# Reading a helical binder on a Clostridium ferredoxin

The surface covered here belongs to a ferredoxin from Clostridium. It is mostly helical, with lysines and a glutamate set among aliphatic and aromatic side chains. A 76-residue minibinder lies across it, mainly through its first and fourth helices. Every structure and outcome below is computed, and nothing has been measured.

Target sequence: MAIVTKTMDPYQAGIYACNRCSQACYECLDVCLNEQDINPKKNCVKILIECAKVCEMAVGLMAMNADFAKDYCKICATICDSCAKECEMVQEEYCQKCAQECTTCAEECNKMSGM

Starting binder: SEDVLDILLVMVPVLQAVGFLTKDQAKDIKDDLKKNVGKLSKEKVAEIVDKYAPNDSFAKPFLVDSYLIADFVFNN

Here is the predicted structure of the unmutated complex.
Amino acid sequence: MAIVTKTMDPYQAGIYACNRCSQACYECLDVCLNEQDINPKKNCVKILIECAKVCEMAVGLMAMNADFAKDYCKICATICDSCAKECEMVQEEYCQKCAQECTTCAEECNKMSGM
Amino acid sequence: SEDVLDILLVMVPVLQAVGFLTKDQAKDIKDDLKKNVGKLSKEKVAEIVDKYAPNDSFAKPFLVDSYLIADFVFNN
Repeated sequence: MAIVTKTMDPYQAGIYACNRCSQACYECLDVCLNEQDINPKKNCVKILIECAKVCEMAVGLMAMNADFAKDYCKICATICDSCAKECEMVQEEYCQKCAQECTTCAEECNKMSGM
Repeated sequence: SEDVLDILLVMVPVLQAVGFLTKDQAKDIKDDLKKNVGKLSKEKVAEIVDKYAPNDSFAKPFLVDSYLIADFVFNN
């Protein structure tokens, strides 16, 4: 349900997933930054930044019902899927939890892109 | 650094795909970012976007913000 208008928003599931994914990516980044050596996780760190930023933009575009929001969601799904795959390669619980949020986000963004 | 540049080079095609940059603008911005890999700053990123997309109101703040987060991550 939309927050301001209190109406059904067809993008609401995608907005929810992108907000969670963006937050999870920044939380995962914070954990990585508190480690002494991020070089073993460098690829994961790069994709986490990309995914977080792309998901933030997706929320805004979907909330505004922008004409290109569907096409953007396809791009967002691709980046979220890549983020999930990179995070899964890191055998740490916090990265695995982030990978789960990114996987869910990719699935919801694919649904939004097909509407 | 090269890590910061790599992130920006992913973000430019995203902006092109959603229509905030034309194909030619995106190419020119990417090429100029590569030339300036050793000199990247928020001011240089903004300058490069202004050079090729002077009437843009969205791509510049998005790329500058992406730079700041990437710079914080890799240079702090």

Each variant makes its replacements in the binder, beginning from the best design so far.

## 1. D3N and D65Y

D3, in helix 1, forms salt bridges with target K42 and K46; D65, in helix 4, forms one with target K53. Are D3N and D65Y worth making?

Probably not: binding is predicted to fall sharply, and the binder has no reliable placement. Losing charge pairs on both helices is a plausible cause.

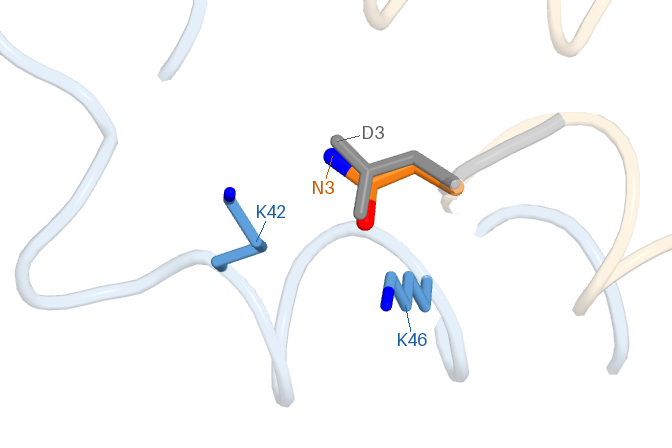
D3N laid onto the earlier pose beside target K42 and K46, with the old side chain gray, the new one orange and target residues blue. Each close-up shows one of several predicted models, with close polar atoms joined by dashes; the discussion ignores those that don't recur across predictions.

## 2. D3N, F72N and F74Y

D3 pairs with the lysines. In helix 4, F72 grazes target L33, and F74 rests against target I38, V45 and K46. Do these replacements tend to improve or spoil binding?

They spoil it badly in the prediction, leaving the pose uncertain. Lost charge and added polarity at a greasy patch could both contribute.

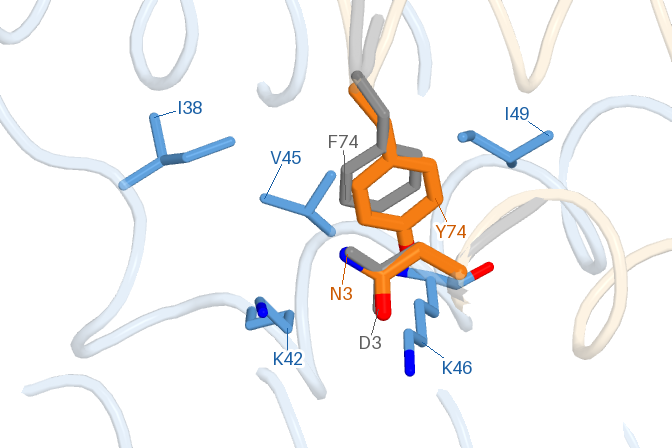
F74Y and D3N laid onto the earlier pose, near target I38, K42, V45 and K46.

## 3. F58M and F74L

In helix 4, F58 touches target M57, while F74 meets I38, V45 and K46. Would F58M with F74L be preferred?

No; predicted binding is about equal, so neither is kept. M58 has no lasting contact, and L74 shifts to target K42 and I49. Together, these nonpolar substitutes seem tolerable.

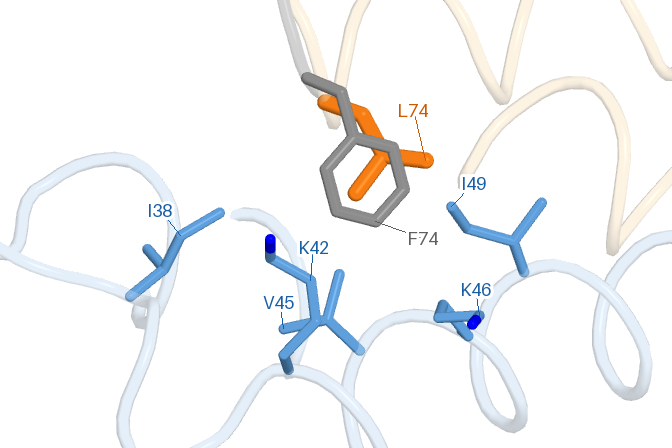
F74L among target I38, K42, V45, K46 and I49.

## 4. V18G

V18, in helix 1, leans on target Y72. What is the binding outcome of V18G?

A predicted improvement, and G18 stays. Glycine only brushes target F68 and Y72, but binder V14 gains target V54, binder F74 gains K42, and binder F20 moves from F68 to M57. Removing bulk may let the binder settle differently.

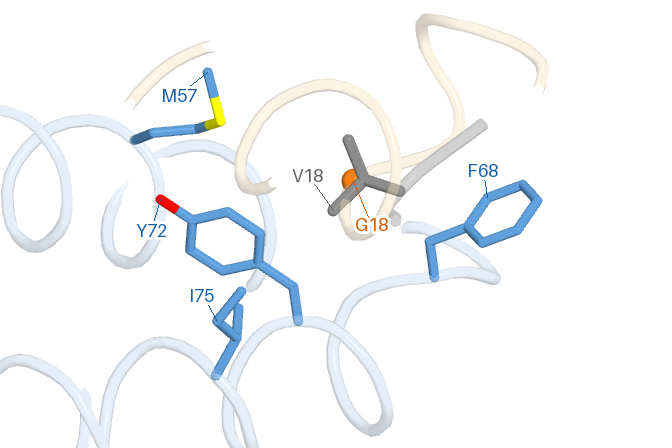
V18G near target M57, F68, Y72 and I75.

## 5. D3Q, G19W and F20I

D3 bridges target K42 and K46. In the loop after helix 1, G19 skims target F68, and F20 contacts M57 and L61. Is this variant a tighter or looser binder?

Much looser by prediction, with no dependable pose. Neutralizing D3 or crowding the loop could each be responsible.

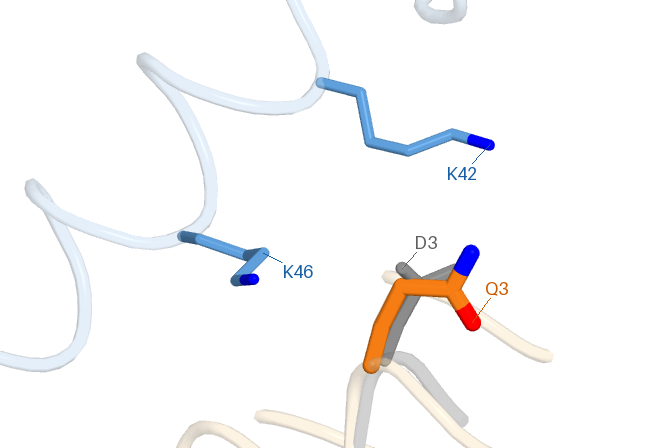
D3Q beside target K42 and K46.

## 6. A17V and G19N

A17, in helix 1, touches target I75, and loop residue G19 skims target F68. Is enlarging both worthwhile?

Probably not; binding is predicted to fall. V17 keeps I75, N19 lies against F68, and binder F72 gains target L33. These contacts do not explain the loss.

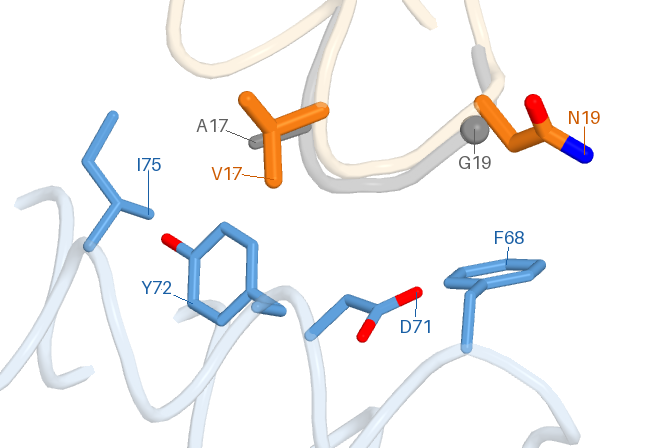
A17V and G19N near target F68, D71, Y72 and I75.

## 7. V10S

V10, in helix 1, sits against target E50. Does V10S help or harm binding?

It harms predicted binding, although S10 hydrogen-bonds to E50 and binder F72 gains target L33. An exposed hydrogen bond competes with water and may not repay the lost nonpolar contact.

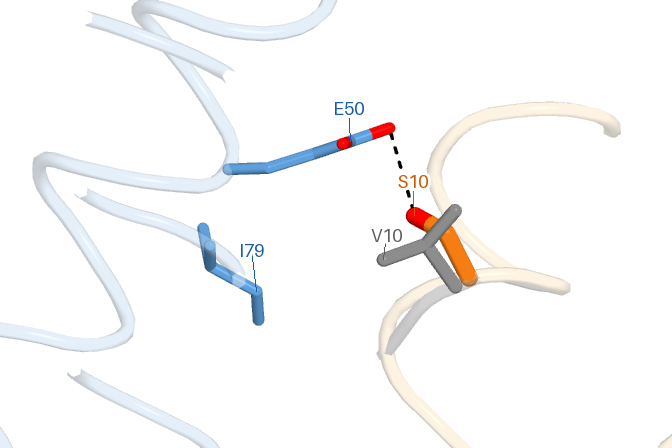
V10S with target E50 and I79.

## 8. I7W and G18Y

In helix 1, I7 nestles among target K46, I49 and E50, while G18 brushes F68 and Y72. Would two aromatic replacements be preferred?

No, the best design so far is predicted to bind far better. The variant finds no convincing pose, perhaps because one or both rings lack room.

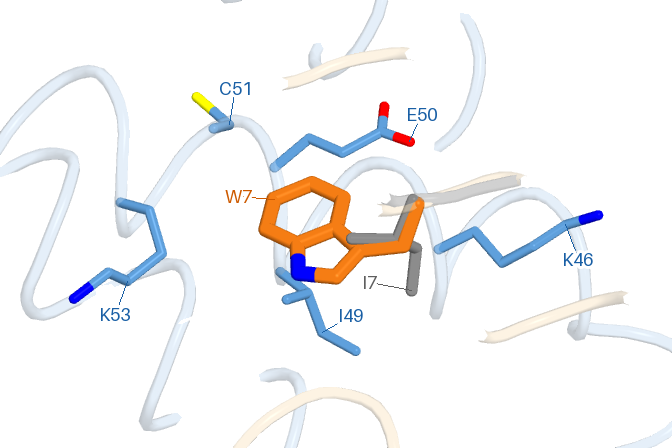
I7W laid onto the earlier pose, near target K46, I49, E50 and K53.

## 9. I7R

I7 touches target I49 and the flanking K46 and E50. What comes of I7R alone?

A large predicted reduction, with the placement unresolved. Arginine might have paired with E50, but it brings positive charge near K46 and bulk to a site that seems to suit compact hydrocarbon.

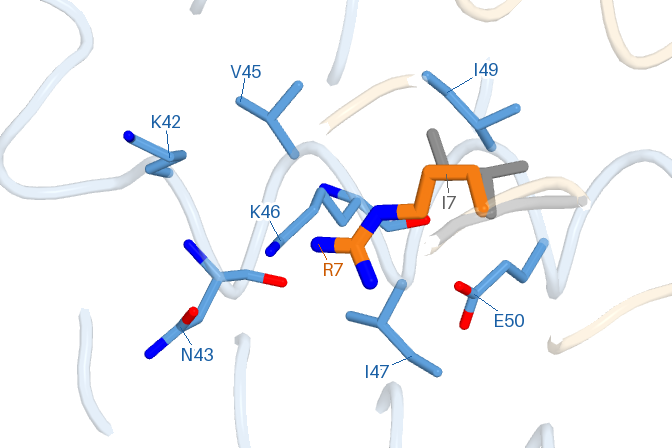
I7R laid onto the earlier pose, near target K46, I49 and E50.

## 10. F74I

F74 now lies against target K42, V45 and K46. Does F74I bind more tightly or more loosely?

More loosely, according to the model. I74 makes only glancing contact with target I38 and K46. Since leucine was tolerated alongside F58M, isoleucine's branching near the backbone may limit its reach.

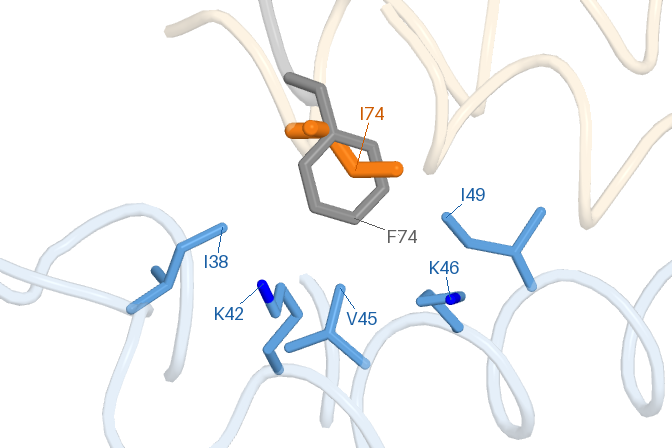
F74I among target I38, K42, V45, K46 and I49.

## 11. F20V and D65P

Loop residue F20 contacts target M57 and L61, and D65 now only grazes target K53. Is this pair worth trying?

Probably not; a steep fall in binding is predicted. V20 moves to target F68, P65 still grazes K53, and binder F58 gains target L61, M64 and F68. Proline may distort helix 4, though the smaller residue at 20 could also matter.

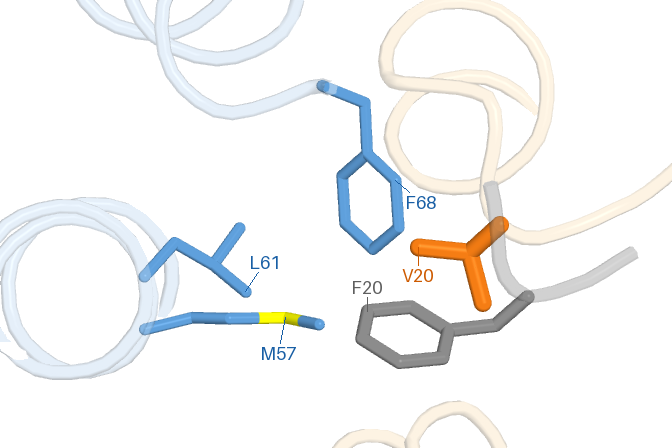
F20V near target M57, L61 and F68.

## 12. D3N and D6H

Both helix 1 aspartates form salt bridges with target K46, and D3 also reaches K42. Does replacing both improve or spoil binding?

It spoils predicted binding severely, and no trustworthy pose emerges. The lysines probably need their acidic partners.

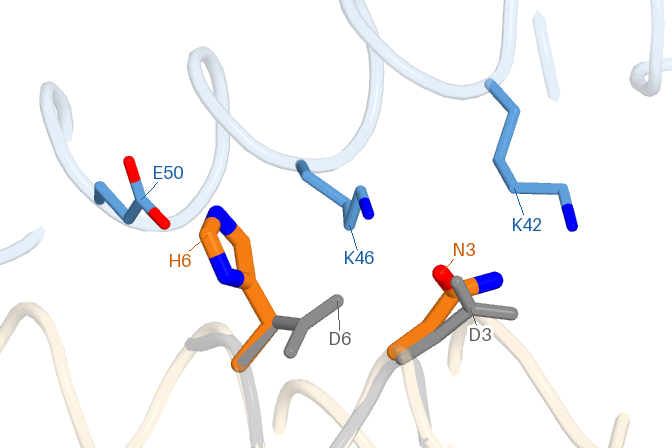
D3N and D6H laid onto the earlier pose, with target K42, K46 and E50.

## 13. D6W

D6 pairs with target K46. Would D6W be the better choice?

No, its computed binding is far weaker. W6 lies along K46 and hydrogen-bonds to target E50; binder M11 trades target V54 for K53, and binder F72 gains L33. These contacts apparently cannot replace the salt bridge.

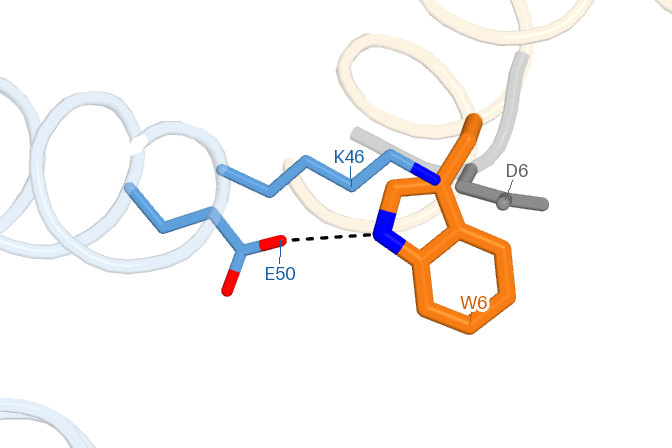
D6W with target K46 and E50.

## 14. D3N, A17V and F72L

D3 bridges target K42 and K46, A17 touches I75, and binder F72 grazes L33. How does the triple replacement affect binding?

A large reduction is predicted. N3 still touches both lysines, without salt bridges. V17 meets target D71, Y72 and I75, L72 has no lasting partner, and binder V73 gains V45. Every variant neutralizing D3 fares badly, which implicates its charge, though none changes it alone.

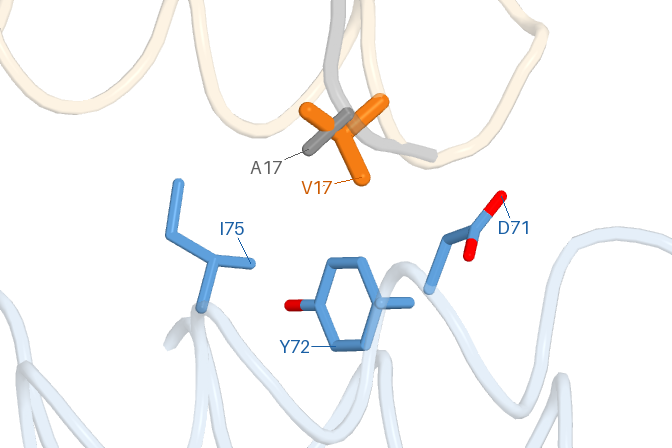
A17V with target D71, Y72 and I75.

## 15. V14A and I69L

V14, in helix 1, contacts target V54 and Y72; I69, in helix 4, contacts I49 and K53. Is the variant tighter or looser?

Tighter in the prediction, and both are kept. A14 lightly touches target V54, M57 and Y72, L69 adds Y26, and binder D6 gains nonpolar contact with K46. The helices may seat better, but neither replacement can be credited separately.

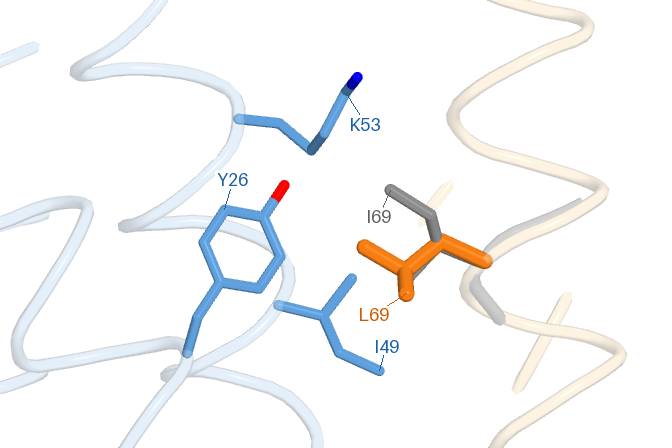
I69L with target Y26, I49 and K53.

## 16. D71N and V73A

In helix 4, binder D71 has no regular target partner, while V73 touches target L33 and I49. Are these replacements worth it?

Probably, yes: a gain is predicted, and both carry forward. N71 remains unengaged, A73 keeps only L33, binder F72 gains L33, and binder D6 loses its added contact with K46. Alanine may make room for F72, although removing a charge could also contribute.

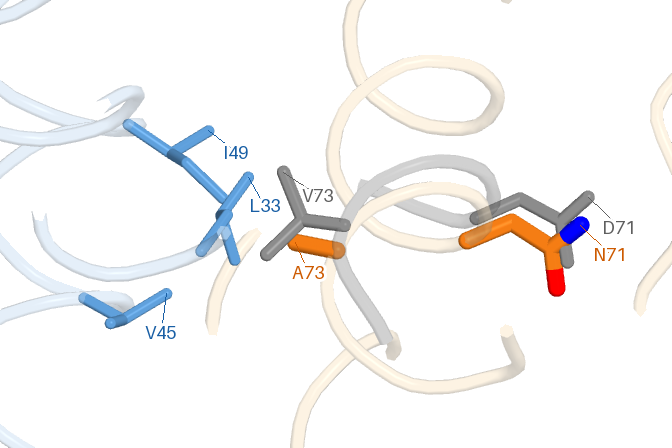
V73A and D71N, with target L33, V45 and I49.

## 17. D6R

D6 retains its salt bridge to target K46. Does D6R tend to improve or spoil binding?

It is predicted to spoil it greatly, with no credible pose. Reversing the charge likely turns attraction into repulsion.

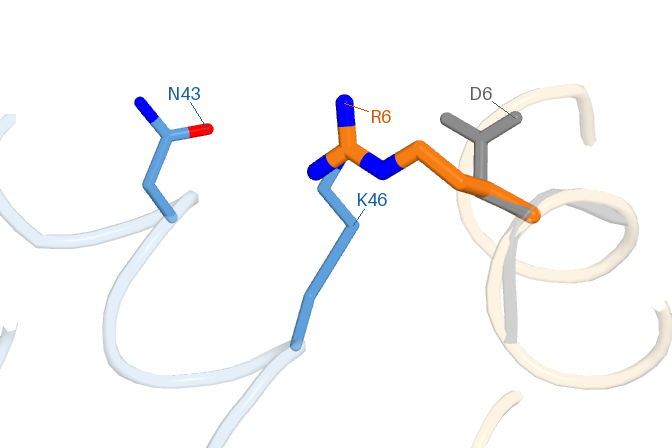
D6R laid onto the earlier pose, beside target N43 and K46.

## 18. D65E and L68E

In helix 4, D65 grazes target K53, and binder L68 has no consistent contact. Would two glutamates be preferred?

No; predicted binding is about the same, and neither is adopted. The longer E65 forms a salt bridge with K53, E68 stays unengaged, and binder L69 loses K53. Gain and loss may cancel.

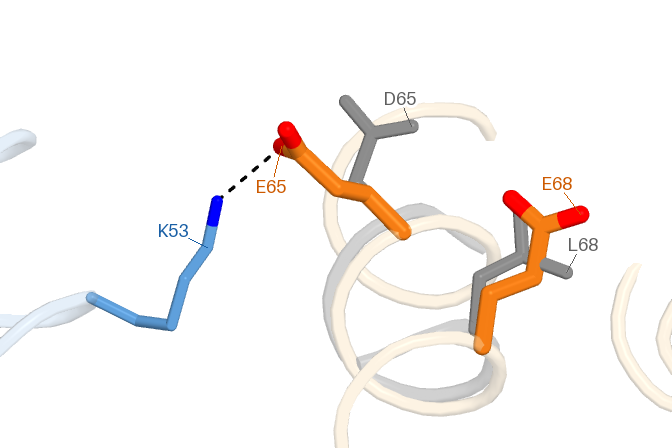
D65E and L68E, with target K53.

## 19. P13I, P61D and D65E

P13, in helix 1, and P61, in helix 4, lack steady target partners; D65 grazes target K53. What happens to binding when all three change?

It is predicted to improve, and all three stay. I13 brushes target I75, D61 remains unengaged, E65 bridges K53, and binder M11 loses V54. Removing prolines may steady the helices, but their share cannot be separated from that of E65.

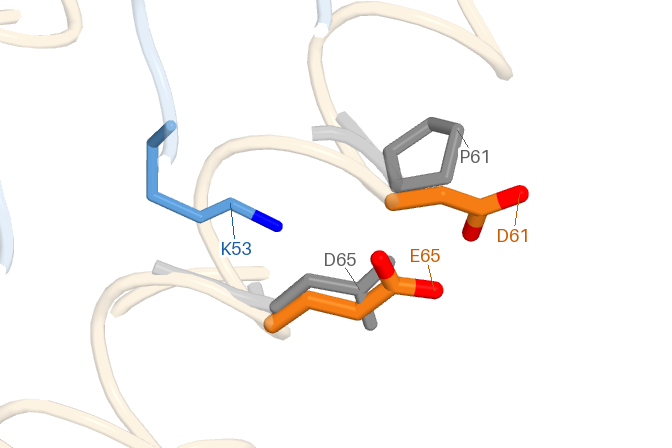
D65E and P61D, with target K53.

## What this target wants

Variant 19 is the best overall, with a confidently modelled interface and far better predicted binding than the start. It carries P13I, V14A, V18G, P61D, D65E, I69L, D71N and V73A.

Final binder: SEDVLDILLVMVIALQAGGFLTKDQAKDIKDDLKKNVGKLSKEKVAEIVDKYAPNDSFAKDFLVESYLLANFAFNN

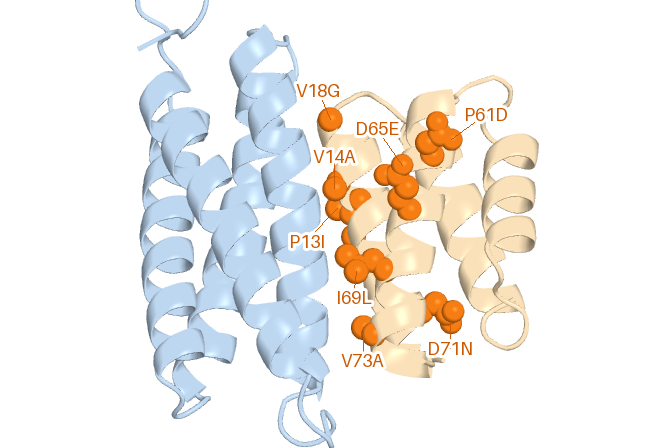
The final complex, with the target pale blue, the binder pale orange and side chains changed from the start as orange spheres.

The predictions favor acidic binder residues facing the target's lysines: D3 and D6 at K42 and K46, and, less conclusively, E65 at K53. They favor nonpolar I7, V10 and M11 around target I49 and E50. Binder F20, F58 and F62 cover target M57, L69 meets I49, and F74 spans I38, K42, V45 and K46, where leucine may also serve.

Small side chains appear useful at binder position 18, and possibly at 14 and 73. The predictions argue against neutralizing or reversing the helix 1 acids, putting arginine at 7, serine at 10 or isoleucine at 74, and probably against introducing proline into helix 4. Extra contacts alone are a poor guide to predicted binding on this surface.